# An antibody Fv against the TGS domain of threonine–tRNA ligase

The binder covers a helical stretch and the neighbouring strands and loops on the TGS domain of *Acidobacterium capsulatum* threonine–tRNA ligase. All structures and binding outcomes here are computed, with nothing measured in an assay.

Target: KQIQVTLPDGTVKTFPAGTTPFQVAESISPRLAQAAVVARIQTTQPAAATVTAGSEADSKTASEAAMYSAADPGAPRLVDLSTPLEEDVQLALLT

Starting Fv: VH: EVQLVQSGAEVKKPGESLKISCKGSGYTFTNYHIGWVRQMPGKGLEWMGMIQPGSSETYYSEKFKVQVTISADKSISTAYLQWSSLKASDTAMYYCARTKGFFDTILAYWGQGTLVTVSS VL: DIVMTQTPLSLSVTPGQPASISCRSSQSLVQIYGIDMLHWYLQKPGQSPQLLIYEALVRASGVPDRFSGSGSGTDFTLKISRVEAEDVGVYYCMQNLDLPLTFGQGTKVEIK

Predicted structure:
């Protein structure tokens, strides 16, 4: 199984599932891998899945739902560089 | 210890086929690219292409794309470079090299080279 | 393709004296994290190339500190502070910002 990792400049790299942010950093630059301390990831927000997966947002008011979407499972989060990536993500390496 | 051991020197005639090998040891073969570099007698280094042995995905320099085939057999940790029909101009030293890091392209560990001589 | 141009192509050095090799690229080698994707190799007579300096600045494992790299963008320099007999060979720069990977033409360093 392959995953797509999107970097801050929009570049997309493809890796095996289970690849870690440290390994993504290595693929870019060994210096980056040594300098990074944590990764910020954001999975592709599954707008349909967020709604169907039990988001408590009331979909009757679409403009209200747009205002409150920041707390969904696709929100950015910090992970250790050793955390396996199992799905497509947007990834930023923080030094 | 990372080691790349290449097959021995070859003396061939134009039109013959050839497959040379590069066996990796001391590391997880599928985590790193293997590149092939040509050095014609008295000349500099030319990158020919590379393979990701895990996916079998290959990348070629346009100059070499139709002239050689790069492949790997991950079950024996071996990459290959092959010609279907050698030319005298293929006379050169051929190096394989493993990349420094996971899925990168810095050529860090080099085989000993395979001298290929093609003459009529 | 990114073209890599080395100067000089040949260098004859008195033992113990410094040497300096220039490498210029046809386009900037800086990637999105500000790292220059420029590397230096030494090929000693009869040997395979060996990585000396990676990402413009960092010595590879086991490389003596008399070797240093500098520069950024399109202009890079390899310096040997005091050339020794074992430093004889051909030096190459190489970029890995884009495929195809491309090398400079090489700089032959010899002792006079």
């Amino acid at each position: 199984k392959q995953i797509q990792v999107t970097l801050p400049d929009g570049t997309v790299k493809t890796f095996p599932a289970g690849t870690t942010p440290f390994q993504v950093a290595e693929s870019i630059s060994p210096r980056l891998a040594q300098a990074a301390v944590v990764a910020r990831i954001q999975t592709t927000q599954p707008a349909a899945a967020t709604v169907t997966a039990g988001s408590e947002a009331d979909s009757k008011t679409a403009s209200e739902a747009a205002m409150y979407s920041a707390a969904d499972p696709g929100a950015p989060r910090l992970v250790d560089l050793s955390t396996p990536l199992e799905e497509d993500v947007q990834l930023a390496l923080l030094t | 210890e990372v080691q790349l051991v290449q097959s021995g020197a070859e003396v061939k005639k134009p039109g013959e086929s050839l497959k040379i090998s590069c066996k990796g040891s001391g590391y997880t073969f599928t985590n790193y690219h293997i590149g092939w570099v040509r050095q014609m007698p008295g000349k500099g280094l030319e990158w020919m292409g590379m393979i990701q042995p895990g996916s079998s995905e290959t990348y070629y320099s346009e100059k070499f794309k139709v002239q050689v085939t790069i492949s790997a057999d991950k079950s024996i940790s071996t990459a290959y470079l092959q010609w279907s029909s050698l030319k005298a101009s293929d006379t050169a030293m051929y190096y394989c090299a493993r990349t420094k890091g996971f899925f990168d392209t810095i050529l860090a560990y080099w085989g000993q080279g395979t001298l290929v001589t093609v003459s009529s | 393709d990114i073209v890599m141009t080395q100067t000089p192509l040949s260098l004859s050095v008195t033992p113990g004296q410094p040497a300096s090799i220039s490498c210029r690229s046809s386009q900037s080698l800086v990637q999105i994290y500000g790292i220059d994707m420029l590397h230096w190799y030494l090929q000693k007579p009869g040997q395979s190339p060996q990585l000396l300096i990676y990402e413009a600045l960092v010595r590879a494992s086991g490389v003596p500190d008399r070797f240093s790299g500098s520069g950024s963008g399109t202009d890079f320099t390899l310096k040997i502070s005091r050339v020794e007999a074992e430093d004889v060979g051909v030096y190459y720069c190489m970029q890995n910002l884009d495929l195809p990977l491309t090398f400079g033409q090489g700089t032959k360093v010899e002792i006079k």

Numbering is sequential along each chain. Binder residues are labelled heavy or light; all others belong to the target. Each candidate is built on, and compared with, the template: the best design so far.

## Heavy Phe103 to Gln, heavy Asp104 to Ser

In CDR-H3, heavy Phe103 lies against Phe15 and Pro16, and heavy Asp104 against Ser27. Let's talk about this pair: it is predicted to help binding, and the candidate becomes the template. Heavy Gln103 keeps Phe15, heavy Ser104 keeps Ser27, and light Tyr33 trades Ile28 for a hydrogen bond to the Leu93 backbone. Shedding bulk or charge may help, but neither mutation is isolated.

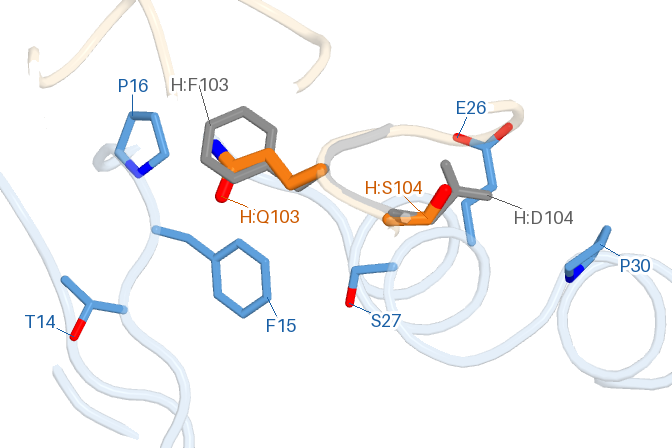
Heavy Phe103 to Gln and Asp104 to Ser, old side chains gray and new orange, with target Phe15, Pro16 and Ser27 in blue. Here and below, any dashes link polar atoms that lie close in one sampled model; some don't hold up in repeat predictions, and the text doesn't count them.

## Heavy His33 to Tyr, light Leu57 to Ser

Heavy His33 in CDR-H1 has no lasting contact, and light Leu57 in CDR-L2 grazes Arg31. The predicted verdict is an impaired binder. Neither replacement adds a contact, and the mixed gains and losses elsewhere offer no clear explanation.

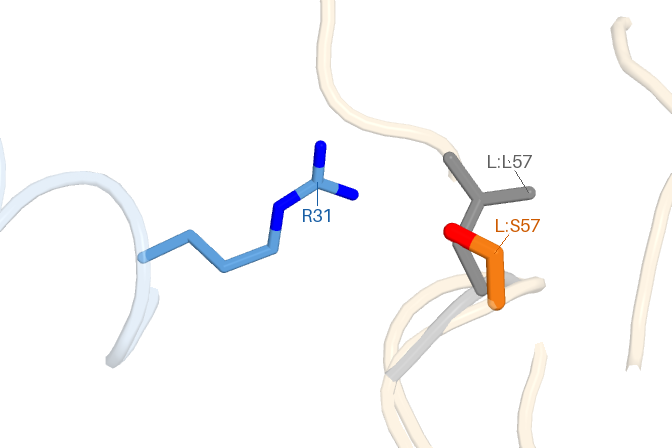
Light Leu57 to Ser beside target Arg31.

## Light Val58 to Asp, light Asp98 to Gln

Light Val58 in CDR-L2 rests on Arg31, while light Asp98 in CDR-L3 has no stable partner. These mutations presumably leave modelled binding about level with the template, which stays. Light Asp58 forms a salt bridge with Arg31, without evident net benefit in this pairing.

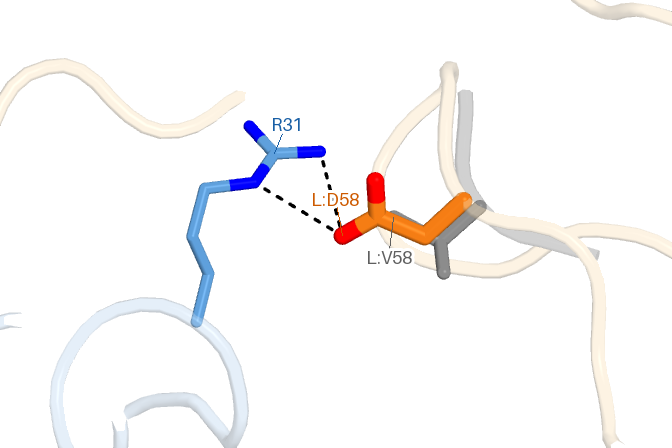
Light Val58 to Asp beside target Arg31.

## Heavy Gly101 to His, light Glu55 to Tyr

Heavy Gly101 brushes Glu26. Light Glu55 in CDR-L2 lies along Ser29, Pro30 and Arg31, hydrogen bonding with Ser29 and Arg31. The candidate is predicted to rank far below the template, and has no reliable pose. A bulky ring probably cannot replace the glutamate's polar network, though losing glycine's flexibility may also matter.

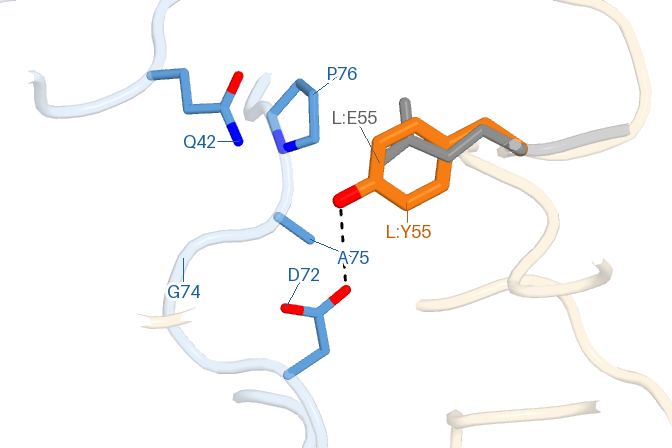
Light Glu55 to Tyr, with the old binder overlaid on the new pose near target Gln42, Asp72 and Pro76.

## Heavy Lys100 to Phe, light Gly34 to Asp

Heavy Lys100 in CDR-H3 leans on Pro30; light Gly34 in CDR-L1 has no consistent contact. I read the prediction as a non-event for binding, so neither is kept. Heavy Phe100 still meets Pro30, suggesting that a ring can stand in for lysine's hydrocarbon stem.

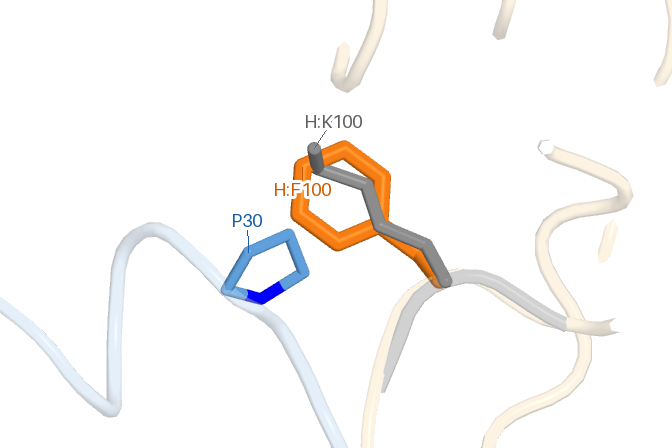
Heavy Lys100 to Phe beside target Pro30.

## Heavy Phe102 to Thr, light Gln31 to Tyr

Heavy Phe102 nestles among Phe15, Thr19, Gln23 and Glu26, with a backbone-to-backbone hydrogen bond to Ser27. Light Gln31 skims Ile28 and Ser29. The modelled interaction suffers badly, and the binder's placement becomes uncertain. Threonine is probably too small for the ring's space, although the light-chain mutation may contribute.

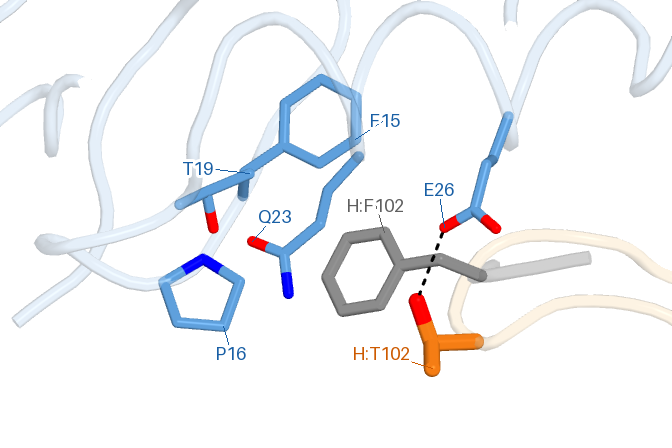
Heavy Phe102 to Thr with target Phe15, Thr19, Gln23 and Glu26.

## Light Ile32 to Arg, light Ile35 to Asn

In CDR-L1, light Ile32 touches Asp9, and light Ile35 covers Arg31 and Leu32. Let's consider making both polar: it greatly hurts predicted binding. No dependable pose emerges. Nonpolar packing here probably matters more than any charge pairing with Asp9.

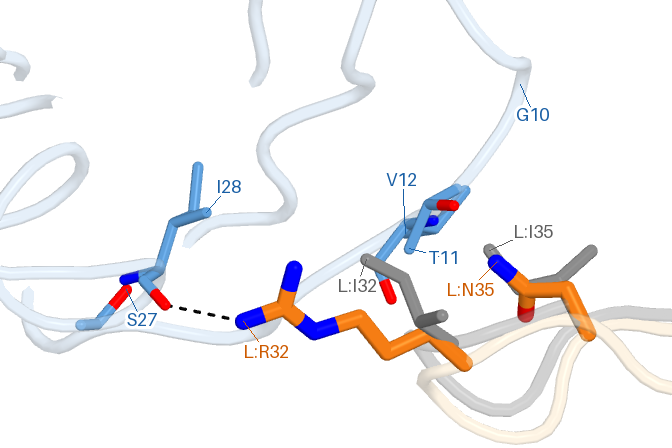
Light Ile32 to Arg and Ile35 to Asn, with the old binder overlaid on the new pose near target Thr11, Val12 and Ile28.

## Heavy Gln52 to Tyr, heavy Gln103 to Lys, light Val58 to Asp

Heavy Gln52 in CDR-H2 lacks a regular contact, heavy Gln103 touches Phe15, and light Val58 touches Arg31. The computed verdict is an improved binder, which becomes the template.

Heavy Tyr52 reaches Pro16, and heavy Lys103 hydrogen bonds to the Thr14 backbone while keeping Phe15. Light Asp58 and light Glu55 both form salt bridges with Arg31. Since light Asp58 brings no gain in its earlier pairing, the heavy-chain mutations are the likelier contributors.

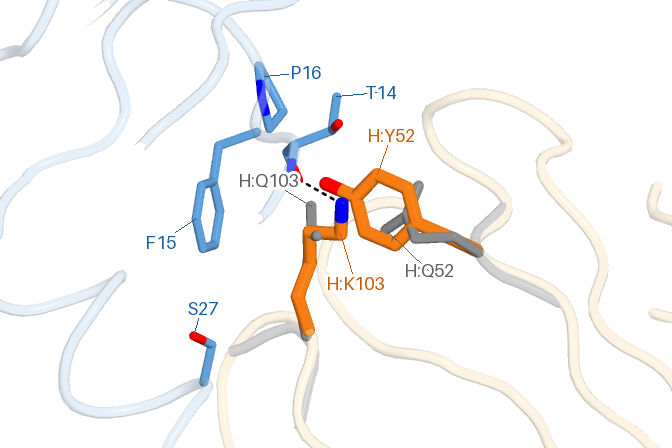
Heavy Gln52 to Tyr and Gln103 to Lys with target Thr14, Phe15 and Pro16.

## Heavy Lys103 to Met, light Leu57 to Ser

Heavy Lys103 engages Thr14 and Phe15; light Leu57 grazes Arg31. These mutations are expected to make the binder slightly inferior to the template. Light Ser57 hydrogen bonds to Arg31, while heavy Met103 keeps Phe15 but loses Thr14. Methionine's lack of a side-chain donor may explain the dip.

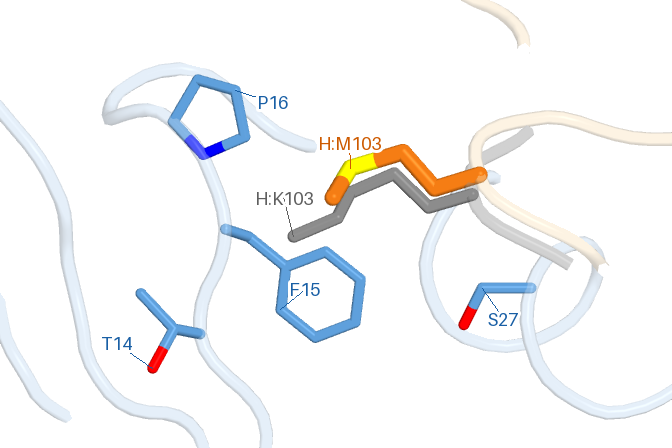
Heavy Lys103 to Met with target Thr14 and Phe15.

## Light Tyr33 to Trp, light Glu55 to His, light Asp58 to Trp

Light Tyr33 in CDR-L1 contacts Leu32 and Leu93, bonding to the latter's backbone, and both acids pair with Arg31. The candidate likely falls far below the template in modelled binding. Its pose is unresolved. Swapping the arginine's acidic partners for rings is a plausible cause, though light Trp33 may share the blame.

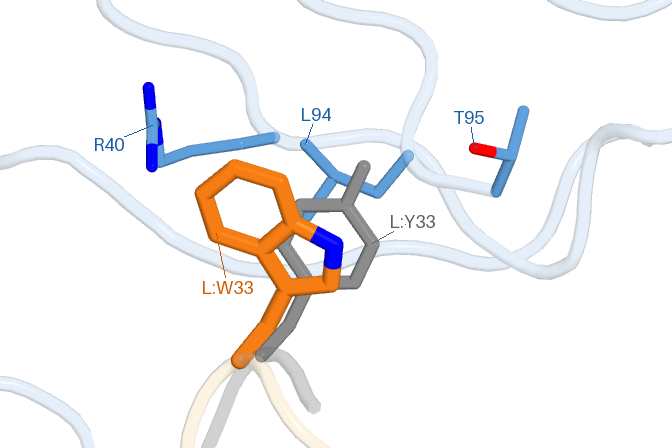
Light Tyr33 to Trp, with the old binder overlaid on the new pose near target Arg40, Leu94 and Thr95.

## Heavy Lys100 to Phe, heavy Lys103 to Gln, light Gln31 to Asn

Heavy Lys100 meets Pro30, heavy Lys103 engages Thr14 and Phe15, and light Gln31 skims Ile28 and Ser29. As I see it, this is a predicted loss for binding. The Pro30 and Phe15 contacts survive, but the Thr14 and Leu93 bonds go, and heavy Tyr52 leaves Pro16. Heavy Gln103 is the main suspect, since heavy Phe100 appears tolerated earlier.

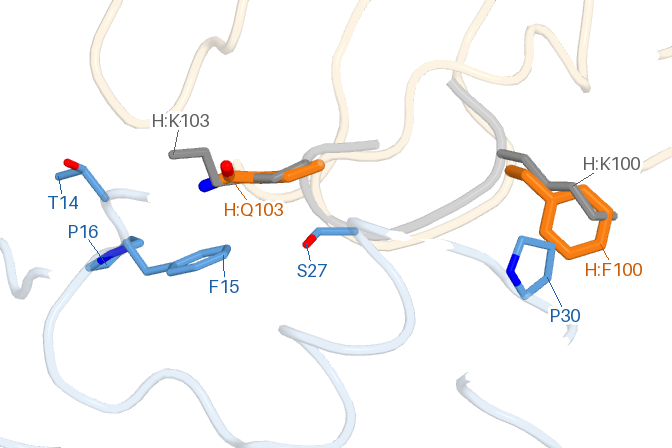
Heavy Lys100 to Phe and Lys103 to Gln with target Thr14, Phe15 and Pro30.

## Heavy Ser104 to Thr, light Tyr33 to Trp

Heavy Ser104 sits against Ser27, and light Tyr33 against Leu32 and Leu93. The predicted interaction suffers severely. Heavy Thr104 adds Glu26 and light Trp33 adds Pro8 and Ile28, but the Leu93 hydrogen bond disappears, and light Glu55 loses Pro30 and its salt bridge. The extra bulk may push the interface out of register.

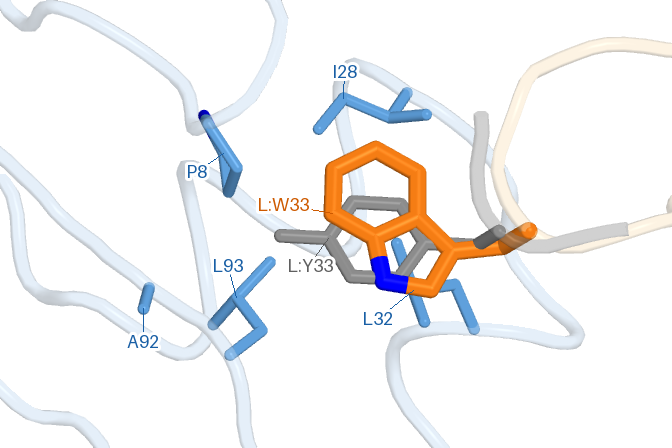
Light Tyr33 to Trp with target Pro8, Ile28, Leu32 and Leu93.

## Light Tyr54 to Phe, light Glu55 to Tyr

Light Tyr54, a framework residue, rests on Pro30, while light Glu55 holds Ser29 through Arg31. Let's look at the prediction: binding is badly hurt, and no trustworthy pose results. Every candidate replacing light Glu55 fares this way, which implicates the glutamate, although it never changes alone.

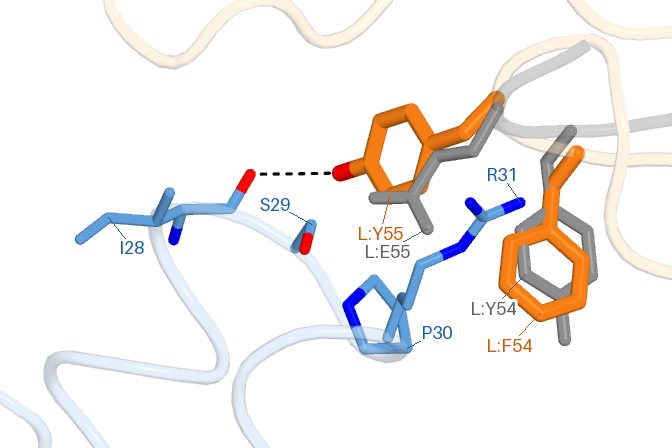
Light Tyr54 to Phe and Glu55 to Tyr with target Ser29, Pro30 and Arg31.

## Heavy Lys100 to Phe, heavy Lys103 to Gln, light Leu57 to Ser

Heavy Lys100 contacts Pro30, heavy Lys103 contacts Thr14 and Phe15, and light Leu57 just reaches Arg31. The modelled verdict is an impaired binder. Light Ser57 bonds to Arg31, but the Thr14 bond vanishes and heavy Tyr52 again leaves Pro16. This strengthens the case for heavy Lys103.

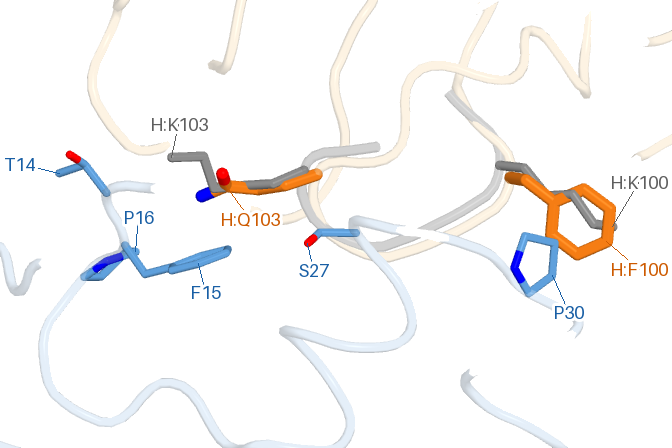
Heavy Lys100 to Phe and Lys103 to Gln with target Thr14, Pro16 and Pro30.

## Heavy Ile106 to Leu, light Gln31 to Asn

Heavy Ile106 in CDR-H3 lies on Pro30; light Gln31 brushes Ile28 and Ser29. The pair is expected to make the binder slightly superior, and both mutations join the template. Heavy Leu106 keeps Pro30, light Asn31 grazes Ile28, and light Tyr33 exchanges Leu93 for Ile28. A subtly better fit is plausible, and the Leu93 bond appears dispensable.

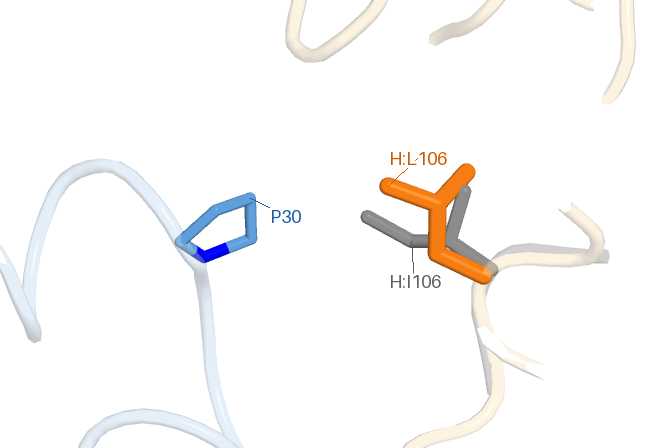
Heavy Ile106 to Leu beside target Pro30.

## Heavy Tyr52 to Trp, light Leu57 to Ser

Heavy Tyr52 covers Pro16, and light Leu57 skims Arg31. In predicted binding, the candidate ranks alongside the template, which stays. Heavy Trp52 keeps Pro16, and light Ser57 bonds to Arg31. Either aromatic ring seems to suit the proline.

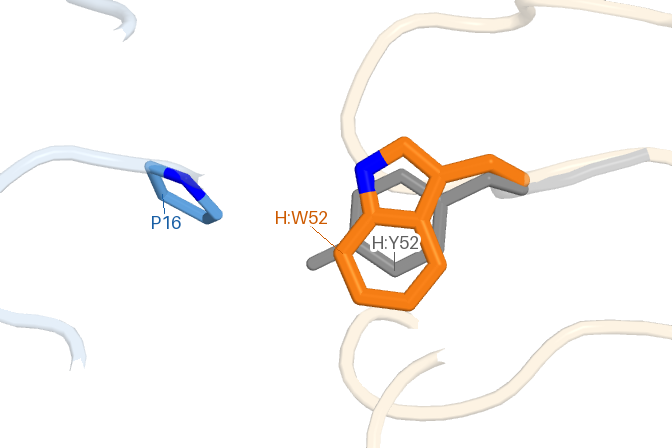
Heavy Tyr52 to Trp beside target Pro16.

## Heavy Ser104 to Tyr, light Asn31 to Phe, light Met37 to Val

Heavy Ser104 touches Ser27, while both CDR-L1 residues graze Ile28. I read the prediction as a large loss for binding. Heavy Tyr104 spreads from Ser27 to Pro30 and light Phe31 meets Ile28, but heavy Leu106 loses Pro30, heavy Tyr52 loses Pro16, and light Ile35 loses Arg31. The new rings probably crowd out established packing.

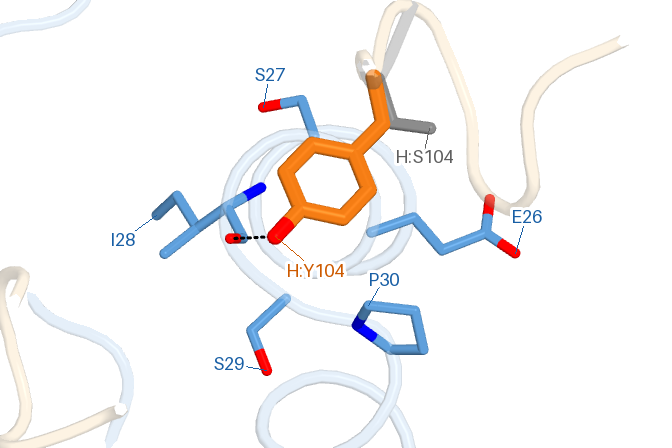
Heavy Ser104 to Tyr with target Glu26 through Pro30.

## Heavy Leu107 to Pro, light Leu57 to Ser

Heavy Leu107 in CDR-H3 has no persistent contact, and light Leu57 brushes Arg31. The computed interaction is essentially unaffected, so the template stays. Light Ser57 bonds to Arg31 while heavy Leu106 leaves Pro30; these effects may be small or may cancel.

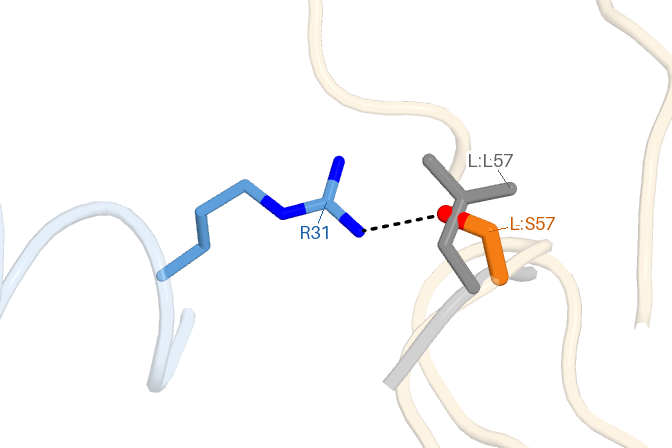
Light Leu57 to Ser beside target Arg31.

## The resulting design and what the target wants

The best candidate is the one that adds heavy Leu106 and light Asn31. It also carries heavy Tyr52, heavy Lys103, heavy Ser104 and light Asp58, and its predicted binding ranks far above the start.

Final Fv: VH: EVQLVQSGAEVKKPGESLKISCKGSGYTFTNYHIGWVRQMPGKGLEWMGMIYPGSSETYYSEKFKVQVTISADKSISTAYLQWSSLKASDTAMYYCARTKGFKSTLLAYWGQGTLVTVSS VL: DIVMTQTPLSLSVTPGQPASISCRSSQSLVNIYGIDMLHWYLQKPGQSPQLLIYEALDRASGVPDRFSGSGSGTDFTLKISRVEAEDVGVYYCMQNLDLPLTFGQGTKVEIK

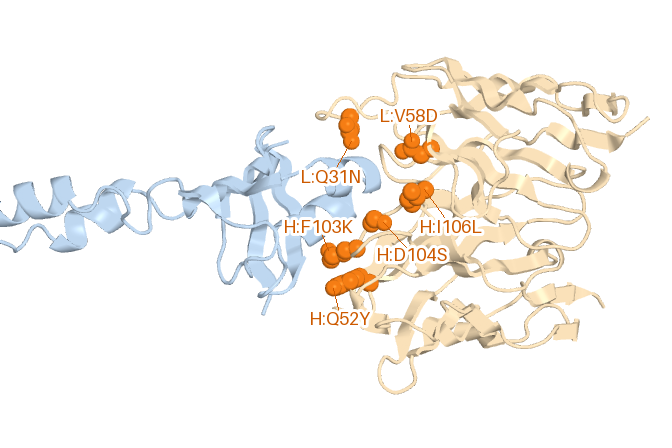
The whole final complex, target pale blue and binder pale orange, with side chains that differ from the start as orange spheres.

Because the mutations come in groups, preferences at single positions are inferences. On the heavy chain, the predictions favor phenylalanine at 102 between Phe15 and the helix, lysine at 103 to reach the Thr14 backbone, and an aromatic ring at 52 against Pro16. Heavy 104 is best kept small, leucine suits heavy 106 beside Pro30, and heavy 100 appears to accept lysine or phenylalanine.

On the light chain, they favor glutamate at 55 against Ser29 through Arg31, with aspartate at 58 as a compatible extra partner for the arginine. Isoleucines at light 32 and 35 and tyrosines at light 33 and 54 supply the surrounding packing.

The predictions argue against replacing light Glu55, shrinking heavy Phe102, making both CDR-L1 isoleucines polar, or adding bulk at heavy 104, light 31 or light 33. On this surface, new contacts seem to be worth little when they displace established ones.